The target is a putative GNAT family acetyltransferase from Acetoanaerobium.

Target sequence: MHKDINNQLSKLQIREILEEDAVITLKLVLEMADESDNYPFTSEDYAMSIENQRSFINYMNSLDNCIFLGAFIENELCGILYLEGGRRQRTHHICNLGMGVKKEYWNNKIGSALMSKAMEFVYDSEHIAKIDLQVRIDNKYAIALYKKFGFEIEGKNKRALFIDGDFVDYLNMGKVID

Starting minibinder sequence: SAEELLDQLNPADVVDFMRDAYEEALRYGYTIDELREMFREYIEDNYDVDLSDEELEELFQMMLSFAMFLVLLRYSQL

Predicted complex (target, then binder):
């Protein structure tokens, strides 16, 4: 009748996404785009080919201040996180963070597991001194997660998007890395 | 290939430009054709390369795909 989510979570593996993961990565992105109104577009708007997804993975993996992580349960990719570092001398110390978890796995600490692995990369790095992100103001779970990892609110982008007749505000959050 | 073309340029700068241009398009309602023209002008203004129309289009589509992916994940879903 229902899955044992705790048993599935005991098999959770956080690892870097590789070129051979391109098909399952694209599948997850399309699923996430259709699952929520938190995204600015839907799967119909999202036209990435498998080849371009592969190229994106290779791009991220070629950079020493970027990381592209997947949360895997057996053969299923359930969540992703990227850190994208700056390439200019004056901003190379800053990474932008993006993250998404498949809706059926929300509130099961997968986001926390992804963040923990990302922070290992950050603390091992010589280059990264700040992480920036944006999050919808009404995403209380994500905001609480980021605060737990030491992110602070640095500002608000009011009316950043207009979705289904409503304005959406975003918070800018940042974490300084000492 | 589009990957080879990107490697002849500054990949991170091109990706940064396209992500920023795509975010502007979402904010101000630019069409994909307008984004393509912005991308062509950016390449022509910043790089001394001689790309065919087909090569430029392949690079544009790859960069648009990267920008869409990066923008999608900036709006966390947990």
């Amino acid at each position: 009748m229902h899955k044992d989510i705790n048993n599935q979570l005991s098999k959770l593996q956080i690892r870097e996404i590789l070129e051979e993961d391109a098909v399952i990565t694209l599948k997850l992105v399309l699923e996430m785009a259709d699952e929520s109104d938190n995204y600015p577009f839907t799967s119909e708007d999202y036209a990435m080919s498998i080849e371009n997804q592969r190229s994106f993975i290779n791009y991220m993996n070629s950079l020493d201040n970027c990381i592209f992580l997947g949360a895997f349960i057996e053969n299923e990719l359930c969540g992703i996180l990227y850190l994208e570092g700056g390439r200019r001398q004056r901003t190379h110390h800053i990474c932008n963070l993006g993250m998404g978890v498949k809706k059926e796995y929300w509130n099961n600490k997968i986001g926390s597991a992804l963040m923990s692995k990302a922070m290992e990369f950050v603390y091992d790095s010589e280059h990264i001194a700040k992480i920036d992100l944006q999050v919808r103001i009404d995403n209380k779970y994500a905001i609480a997660l980021y605060k737990k990892f030491g992110f602070e609110i640095e500002g608000k982008n009011k009316r950043a998007l207009f979705i289904d007749g409503d304005f959406v505000d975003y918070l800018n959050m940042g974490k300084v890395i000492d | 290939s589009a990957e080879e073309l990107l490697d002849q340029l500054n990949p991170a700068d091109v990706v940064d430009f396209m992500r920023d241009a795509y975010e502007e398009a979402l904010r101000y309602g630019y069409t994909i054709d307008e984004l393509r023209e912005m991308f062509r002008e950016y390449i022509e203004d910043n790089y001394d390369v001689d790309l065919s129309d087909e090569e430029l289009e392949e690079l544009f589509q790859m960069m648009l795909s990267f920008a869409m992916f990066l923008v999608l994940l900036r709006y966390s879903q947990l």

All structures and outcomes described here were predicted computationally, and none was measured in an experiment.

The first variant changed the binder at D13->N, R19->M and F66->I, and was predicted to weaken binding relative to the starting design. N13 made a hydrogen bond to target R88 in place of a salt bridge, and M19 lost the arginine's salt bridge with target E84. I66 still touched target F56 and Y59 but no longer S55. Any of these losses could have contributed, and the starting design was kept.

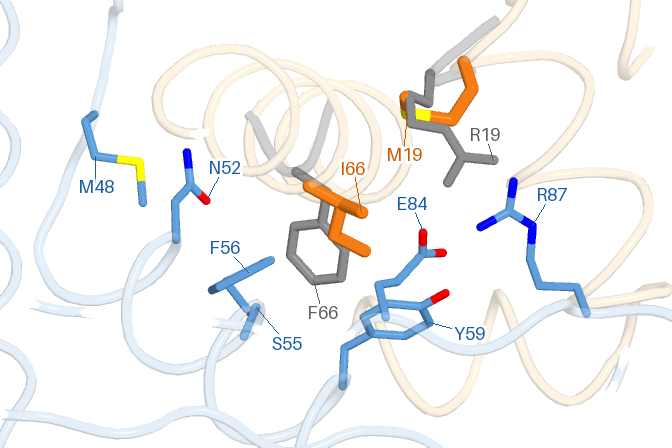
Binder changes F66->I and R19->M near target F56, Y59 and E84, with old side chains gray, new ones orange and target residues blue. Throughout, dashed lines are the polar contacts of just the one model drawn; the text follows the consensus of the predictions, so the two can differ.

With M62->S, Y75->W and L78->M, predicted affinity decreased. In the binder's fourth helix, M62 had rested against target N52 and S55, whereas serine only grazed N52. W75 exchanged target P40 and L161 for N38, while M78, at the binder's tail, kept the leucine's contacts and added target Y146. The losses at 62 and 75 seemed the likelier causes, and the variant was set aside.

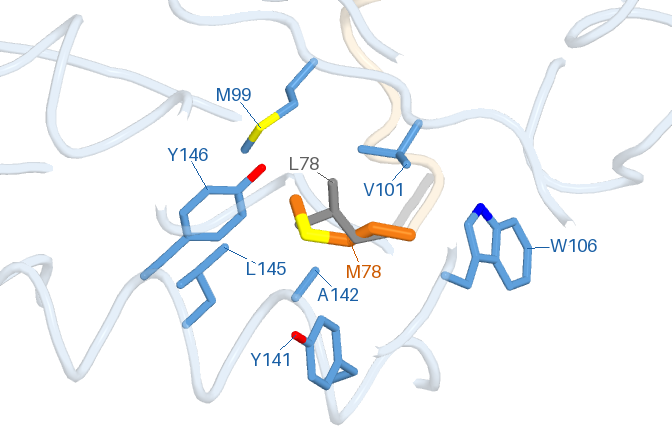
Binder change L78->M among target M99, V101, Y141 and Y146.

The pair E3->R and M68->E left predicted affinity about the same. R3, in the first helix, gained a salt bridge with target E19 and a hydrogen bond to target S55. E68 stayed against target Y46 and bonded to the backbone of target A47. However, binder D13 lost its salt bridge with target R88, which may have offset the gains. Neither change was kept.

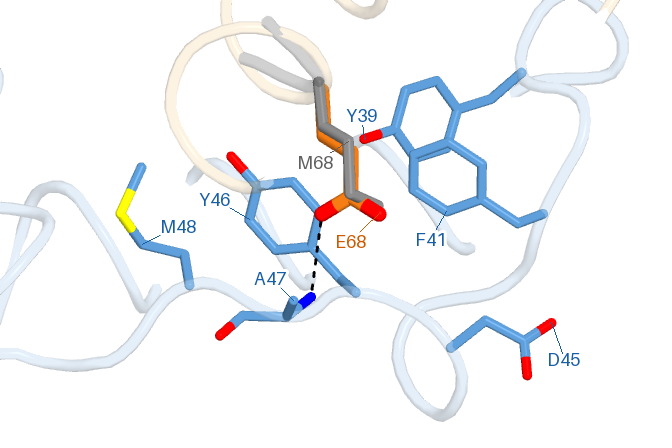
Binder change M68->E beside target F41, Y46 and A47.

For R74->T with L78->F, the predicted effect was neutral. T74 settled against target Q134, which the arginine had only brushed. F78 occupied the leucine's hydrophobic pocket, lined by target M99, V101, Y141, A142 and L145, and also reached Y146. The pocket apparently had room for a ring, but the starting design remained the best design so far.

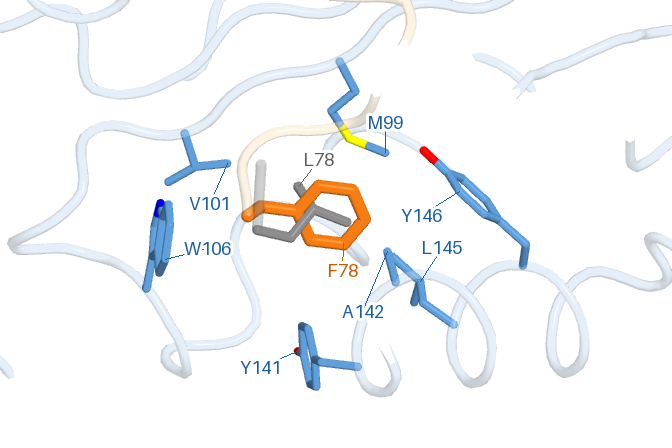
Binder change L78->F among target M99, V101, L145 and Y146.

Combining A12->E with M62->H was predicted to weaken binding. E12, in the second helix, added a salt bridge with target R87, and H62 replaced packing against target N52 and S55 with hydrogen bonds. Elsewhere, binder F69 lost target F68 and I80. Polar groups must shed water to pair up, so the new bonds may not have repaid the lost packing. Both changes were dropped.

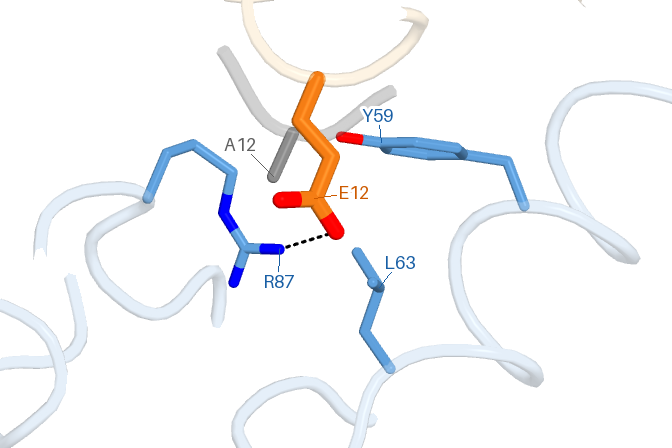
Binder change A12->E near target Y59, L63 and R87.

D13->E and L78->N together made no clear difference to predicted affinity and were not adopted. E13 preserved the salt bridge with target R88. N78 gave up the leucine's hydrophobic pocket and lay against target W106 instead. The contacts did not explain why leaving the pocket cost so little.

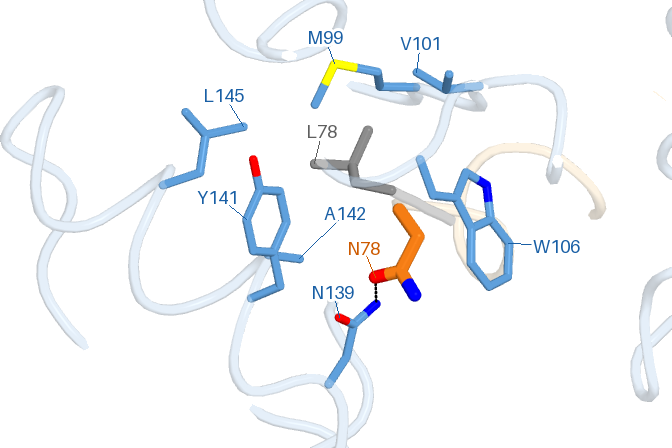
Binder change L78->N near target M99, V101 and W106.

The variant carrying P11->L, F66->L and L78->H was predicted to weaken binding greatly and was discarded. Binder P11 and F66 had both leaned on target Y59, and binder L78 had sat in the hydrophobic pocket. The variant could not be placed reliably on the target, so there were no new contacts to compare. Disturbing both regions at once may have been too much.

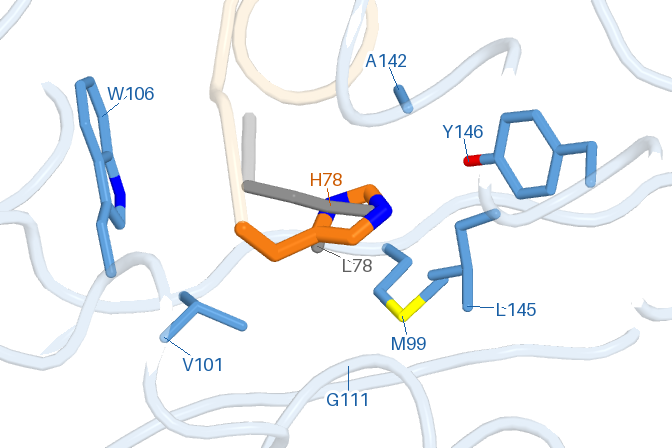
Binder change L78->H shown with target M99, V101, A142 and L145.

With L72->I and Q77->S, predicted affinity was essentially unchanged. I72, in the fourth helix, kept target Y39 and traded V29 and F41 for A33. S77 lost the glutamine's hydrogen bond to target N38 but retained its backbone bonds with target M99 and V101. Such bonds need no particular side chain, which may explain the tolerance. The starting design stayed in place.

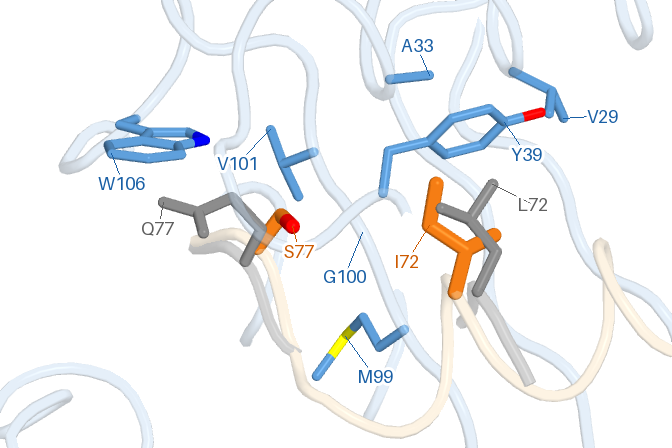
Binder changes Q77->S and L72->I near target A33, Y39, M99 and V101.

Pairing L72->I with L73->V was predicted to strengthen binding. I72 now nestled among target V29, M32, A33 and Y39, and its backbone bonded to Y39. V73 kept target I80, Y82 and G98, and touched M99 instead of forming a backbone bond with it. Binder L78 gained a backbone bond with target N107. The branched side chains may have seated the helix end better, though valine was never tested alone. Both changes were carried forward.

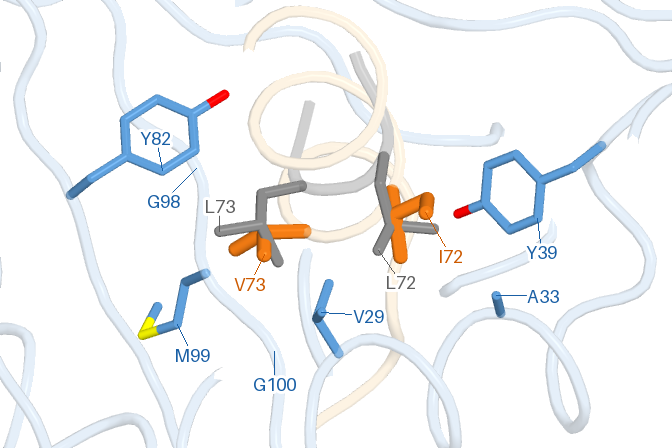
Binder changes L73->V and L72->I among target V29, A33, Y39, Y82 and M99.

On that background came A12->Q, R74->K and S76->A, and predicted affinity increased. Alanine at 12 had touched only target R87, whereas the longer glutamine also reached Y59 and L63. K74 kept a hydrogen bond to target Q134 and added packing there. A76 rested on target M32, which serine had only skimmed. Closer fit at any of these sites could have helped, and all three changes entered the best design so far.

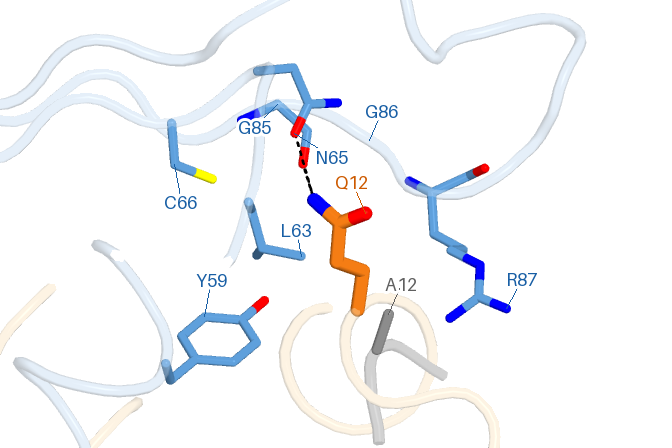
Binder change A12->Q beside target Y59, L63 and R87.

The predicted effect of Y75->F with L78->Y was neutral. F75 held on to target L161 and Y170 and added R136, suggesting that the ring mattered more than the hydroxyl. Y78 gained target V101 and L145 but lost G100 and the backbone bond with N107. These exchanges may have balanced out, and neither change was retained.

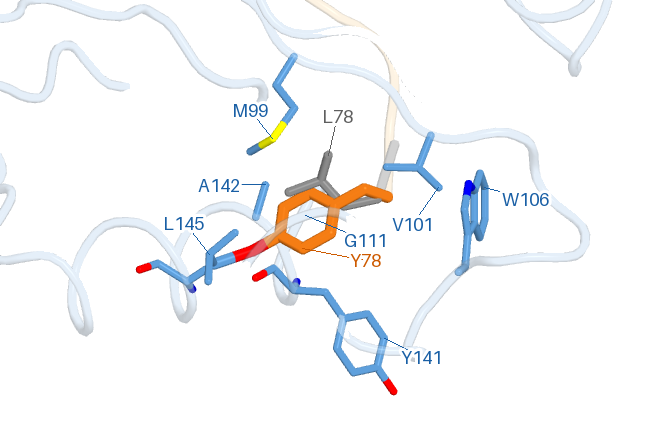
Binder change L78->Y among target M99, V101, Y141 and L145.

After Q12->I, V73->D and K74->T, predicted affinity decreased sharply. I12 lost target Y59 and L63, and T74 lost the hydrogen bond to target Q134. D73 remained beside target Y82 and G98 but no longer met I80 or M99. Placing a carboxylate in such nonpolar surroundings was probably costly, although its share could not be separated from the other losses. The variant was rejected.

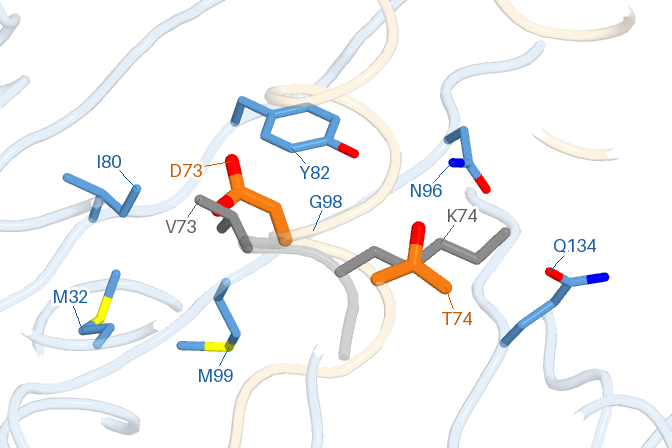
Binder changes V73->D and K74->T near target I80, Y82, M99 and Q134.

M68->L and L70->V, both in the fourth helix, had a strongly negative predicted effect. L68 kept target M48 and swapped T42 for Y46. V70 retained target F56 and Y82 but fell short of E84. Valine's shorter reach and lower helix preference may have mattered, but these modest contact differences did not account for so large a drop. Neither change was kept.

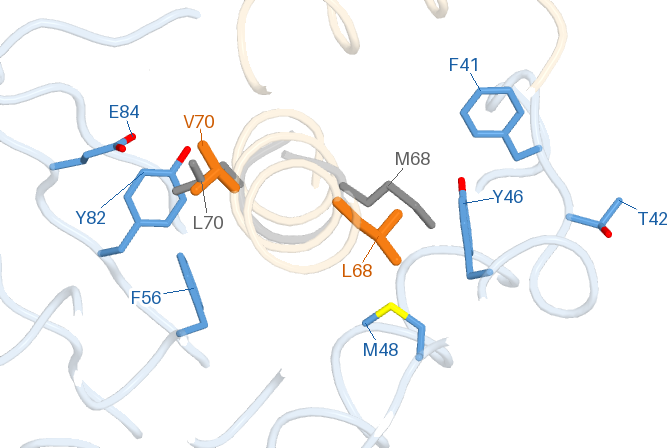
Binder changes L70->V and M68->L near target M48, F56, Y82 and E84.

Introducing Q12->W, Y22->N and I32->F was predicted to weaken binding substantially. W12 lost target Y59. Binder Y22 had covered target P40 and F41 and bonded to the P40 backbone, while N22 made no lasting contact. F32, in the third helix, added target D45 and Y46, but binder L35 lost target F41. A looser hold on this target loop was one plausible cause, and the best design so far stood.

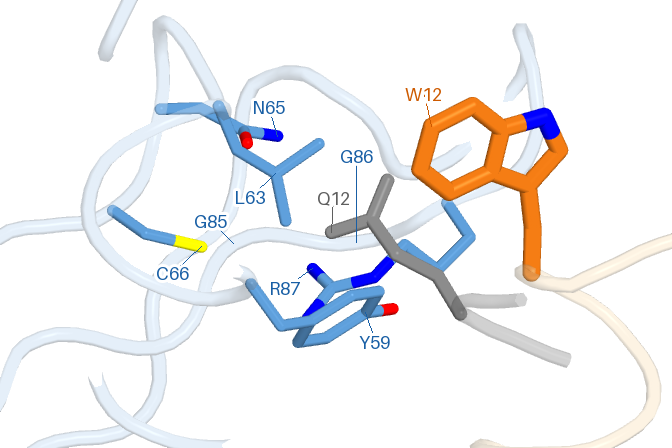
Binder change Q12->W beside target Y59, L63 and R87.

Predicted affinity held roughly steady with D13->E, A76->S and Q77->N. E13 kept the salt bridge with target R88 and also touched R87. N77 preserved the backbone bond with target V101 and added a hydrogen bond to N139. Against these gains, S76 only brushed target M32, and binder I32 and L35 lost target F41. The variant was not carried forward.

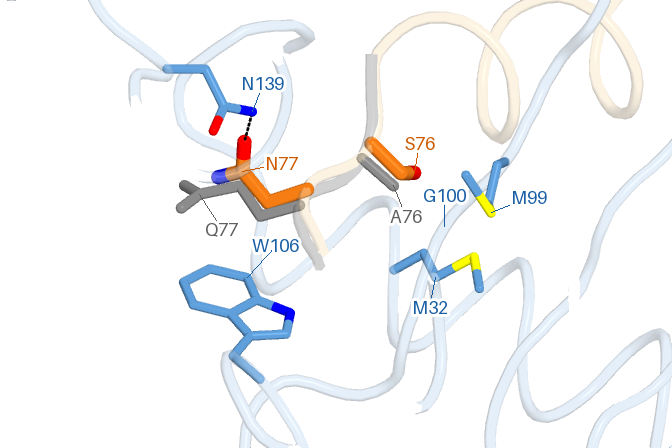
Binder changes Q77->N and A76->S near target M32, W106 and N139.

For D13->E with F69->T, the predicted effect was positive. E13 again engaged target R87 and R88. Binder F69 had packed among target T25, V29, Q53, F56, F68 and I80, whereas the smaller T69 touched F56 and formed a hydrogen bond to Q53. Since E13 had appeared only in neutral variants, threonine was the likelier contributor, perhaps through that bond or by relieving crowding, though it was not tested alone. Both changes joined the best design so far.

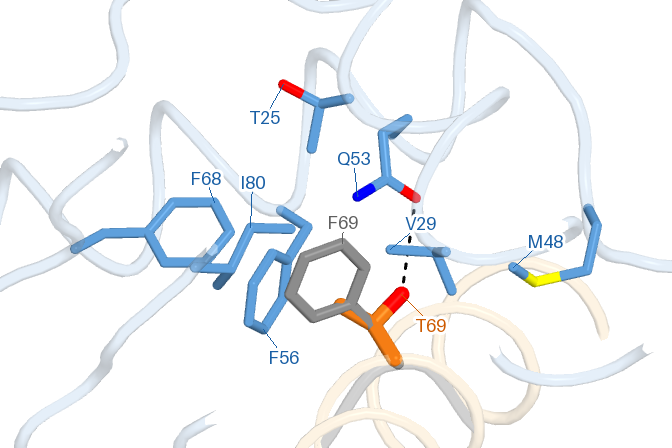
Binder change F69->T among target V29, Q53, F56 and I80.

V15->R together with Q77->M caused a large decrease in predicted affinity. R15 still lay against target Y59, and M77 kept the glutamine's contacts with target V101 and W106 while adding N139. However, binder Q12 lost target Y59 and L63, and binder E3 lost its packing on target S55. The bulky arginine may have displaced nearby Q12. Both changes were discarded.

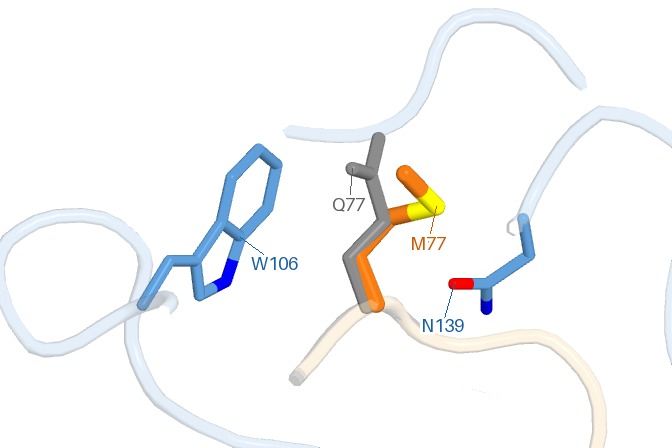
Binder change Q77->M beside target W106 and N139.

The combination of Q12->P and L78->N was predicted to weaken binding and was not kept. P12 retained target R87 but lost Y59, L63 and a hydrogen bond to the G85 backbone. N78 lost the pocket packing and the backbone bond with target N107. The earlier tolerance of N78 pointed toward proline as the cause, but the tail's contacts had shifted since then, so either change could have mattered.

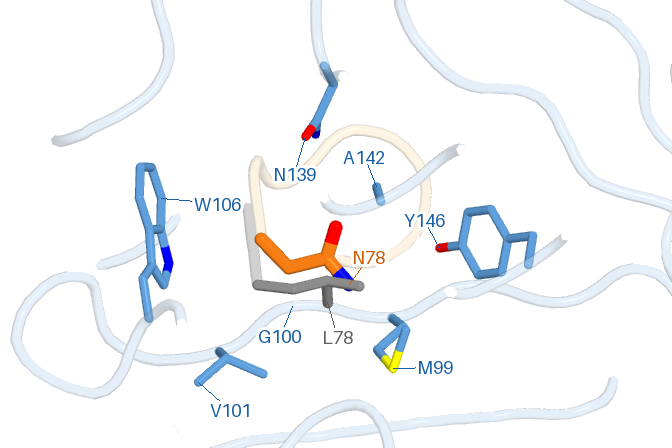
Binder change L78->N near target M99, V101, N139 and A142.

The best design overall carried A12->Q, D13->E, F69->T, L72->I, L73->V, R74->K and S76->A. It was predicted to bind far more strongly than the starting design, and its interface was modelled with confidence.

Final sequence: SAEELLDQLNPQEVVDFMRDAYEEALRYGYTIDELREMFREYIEDNYDVDLSDEELEELFQMMLSFAMTLVIVKYAQL

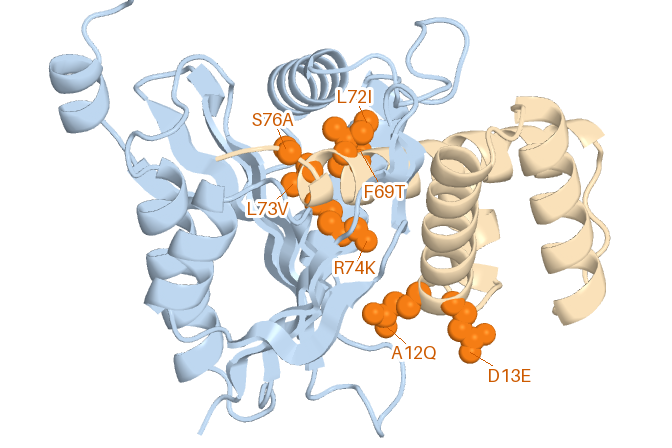
The whole final complex, with the target pale blue, the binder pale orange and side chains that differ from the start shown as orange spheres.

Because changes were always tested in groups, the preferences of single positions remained inferences. The predictions favored a largely nonpolar face on the binder's fourth helix: M62 against target N52 and S55, F66 against target F56 and Y59, M68 against target F41 and M48, and L70 against target F56 and Y82. Branched hydrophobic side chains suited binder 72 and 73, while a small polar threonine at 69 could bond to target Q53.

Beyond these, the predictions favored an aromatic ring at binder 75 near target L161 and Y170, alanine at 76 against target M32, and a tail whose backbone paired with target V101 and N107. Side chains at binder 77 and 78 had some latitude, though no variant altering glutamine or leucine there improved predicted affinity. On the binder's second helix, the favored arrangement had Q12 spanning target Y59, L63 and R87, an acid at 13 facing target R88, compact V15 on target Y59, R19 paired with target E84, and Y22 over target P40 and F41.

The predictions disfavored variants that put a charge at binder 15 or 73, made 62 polar, shrank 22, 66 or 70, or replaced the glutamine at 12. Extra salt bridges and larger rings did not reliably raise predicted affinity, especially when contacts elsewhere were lost.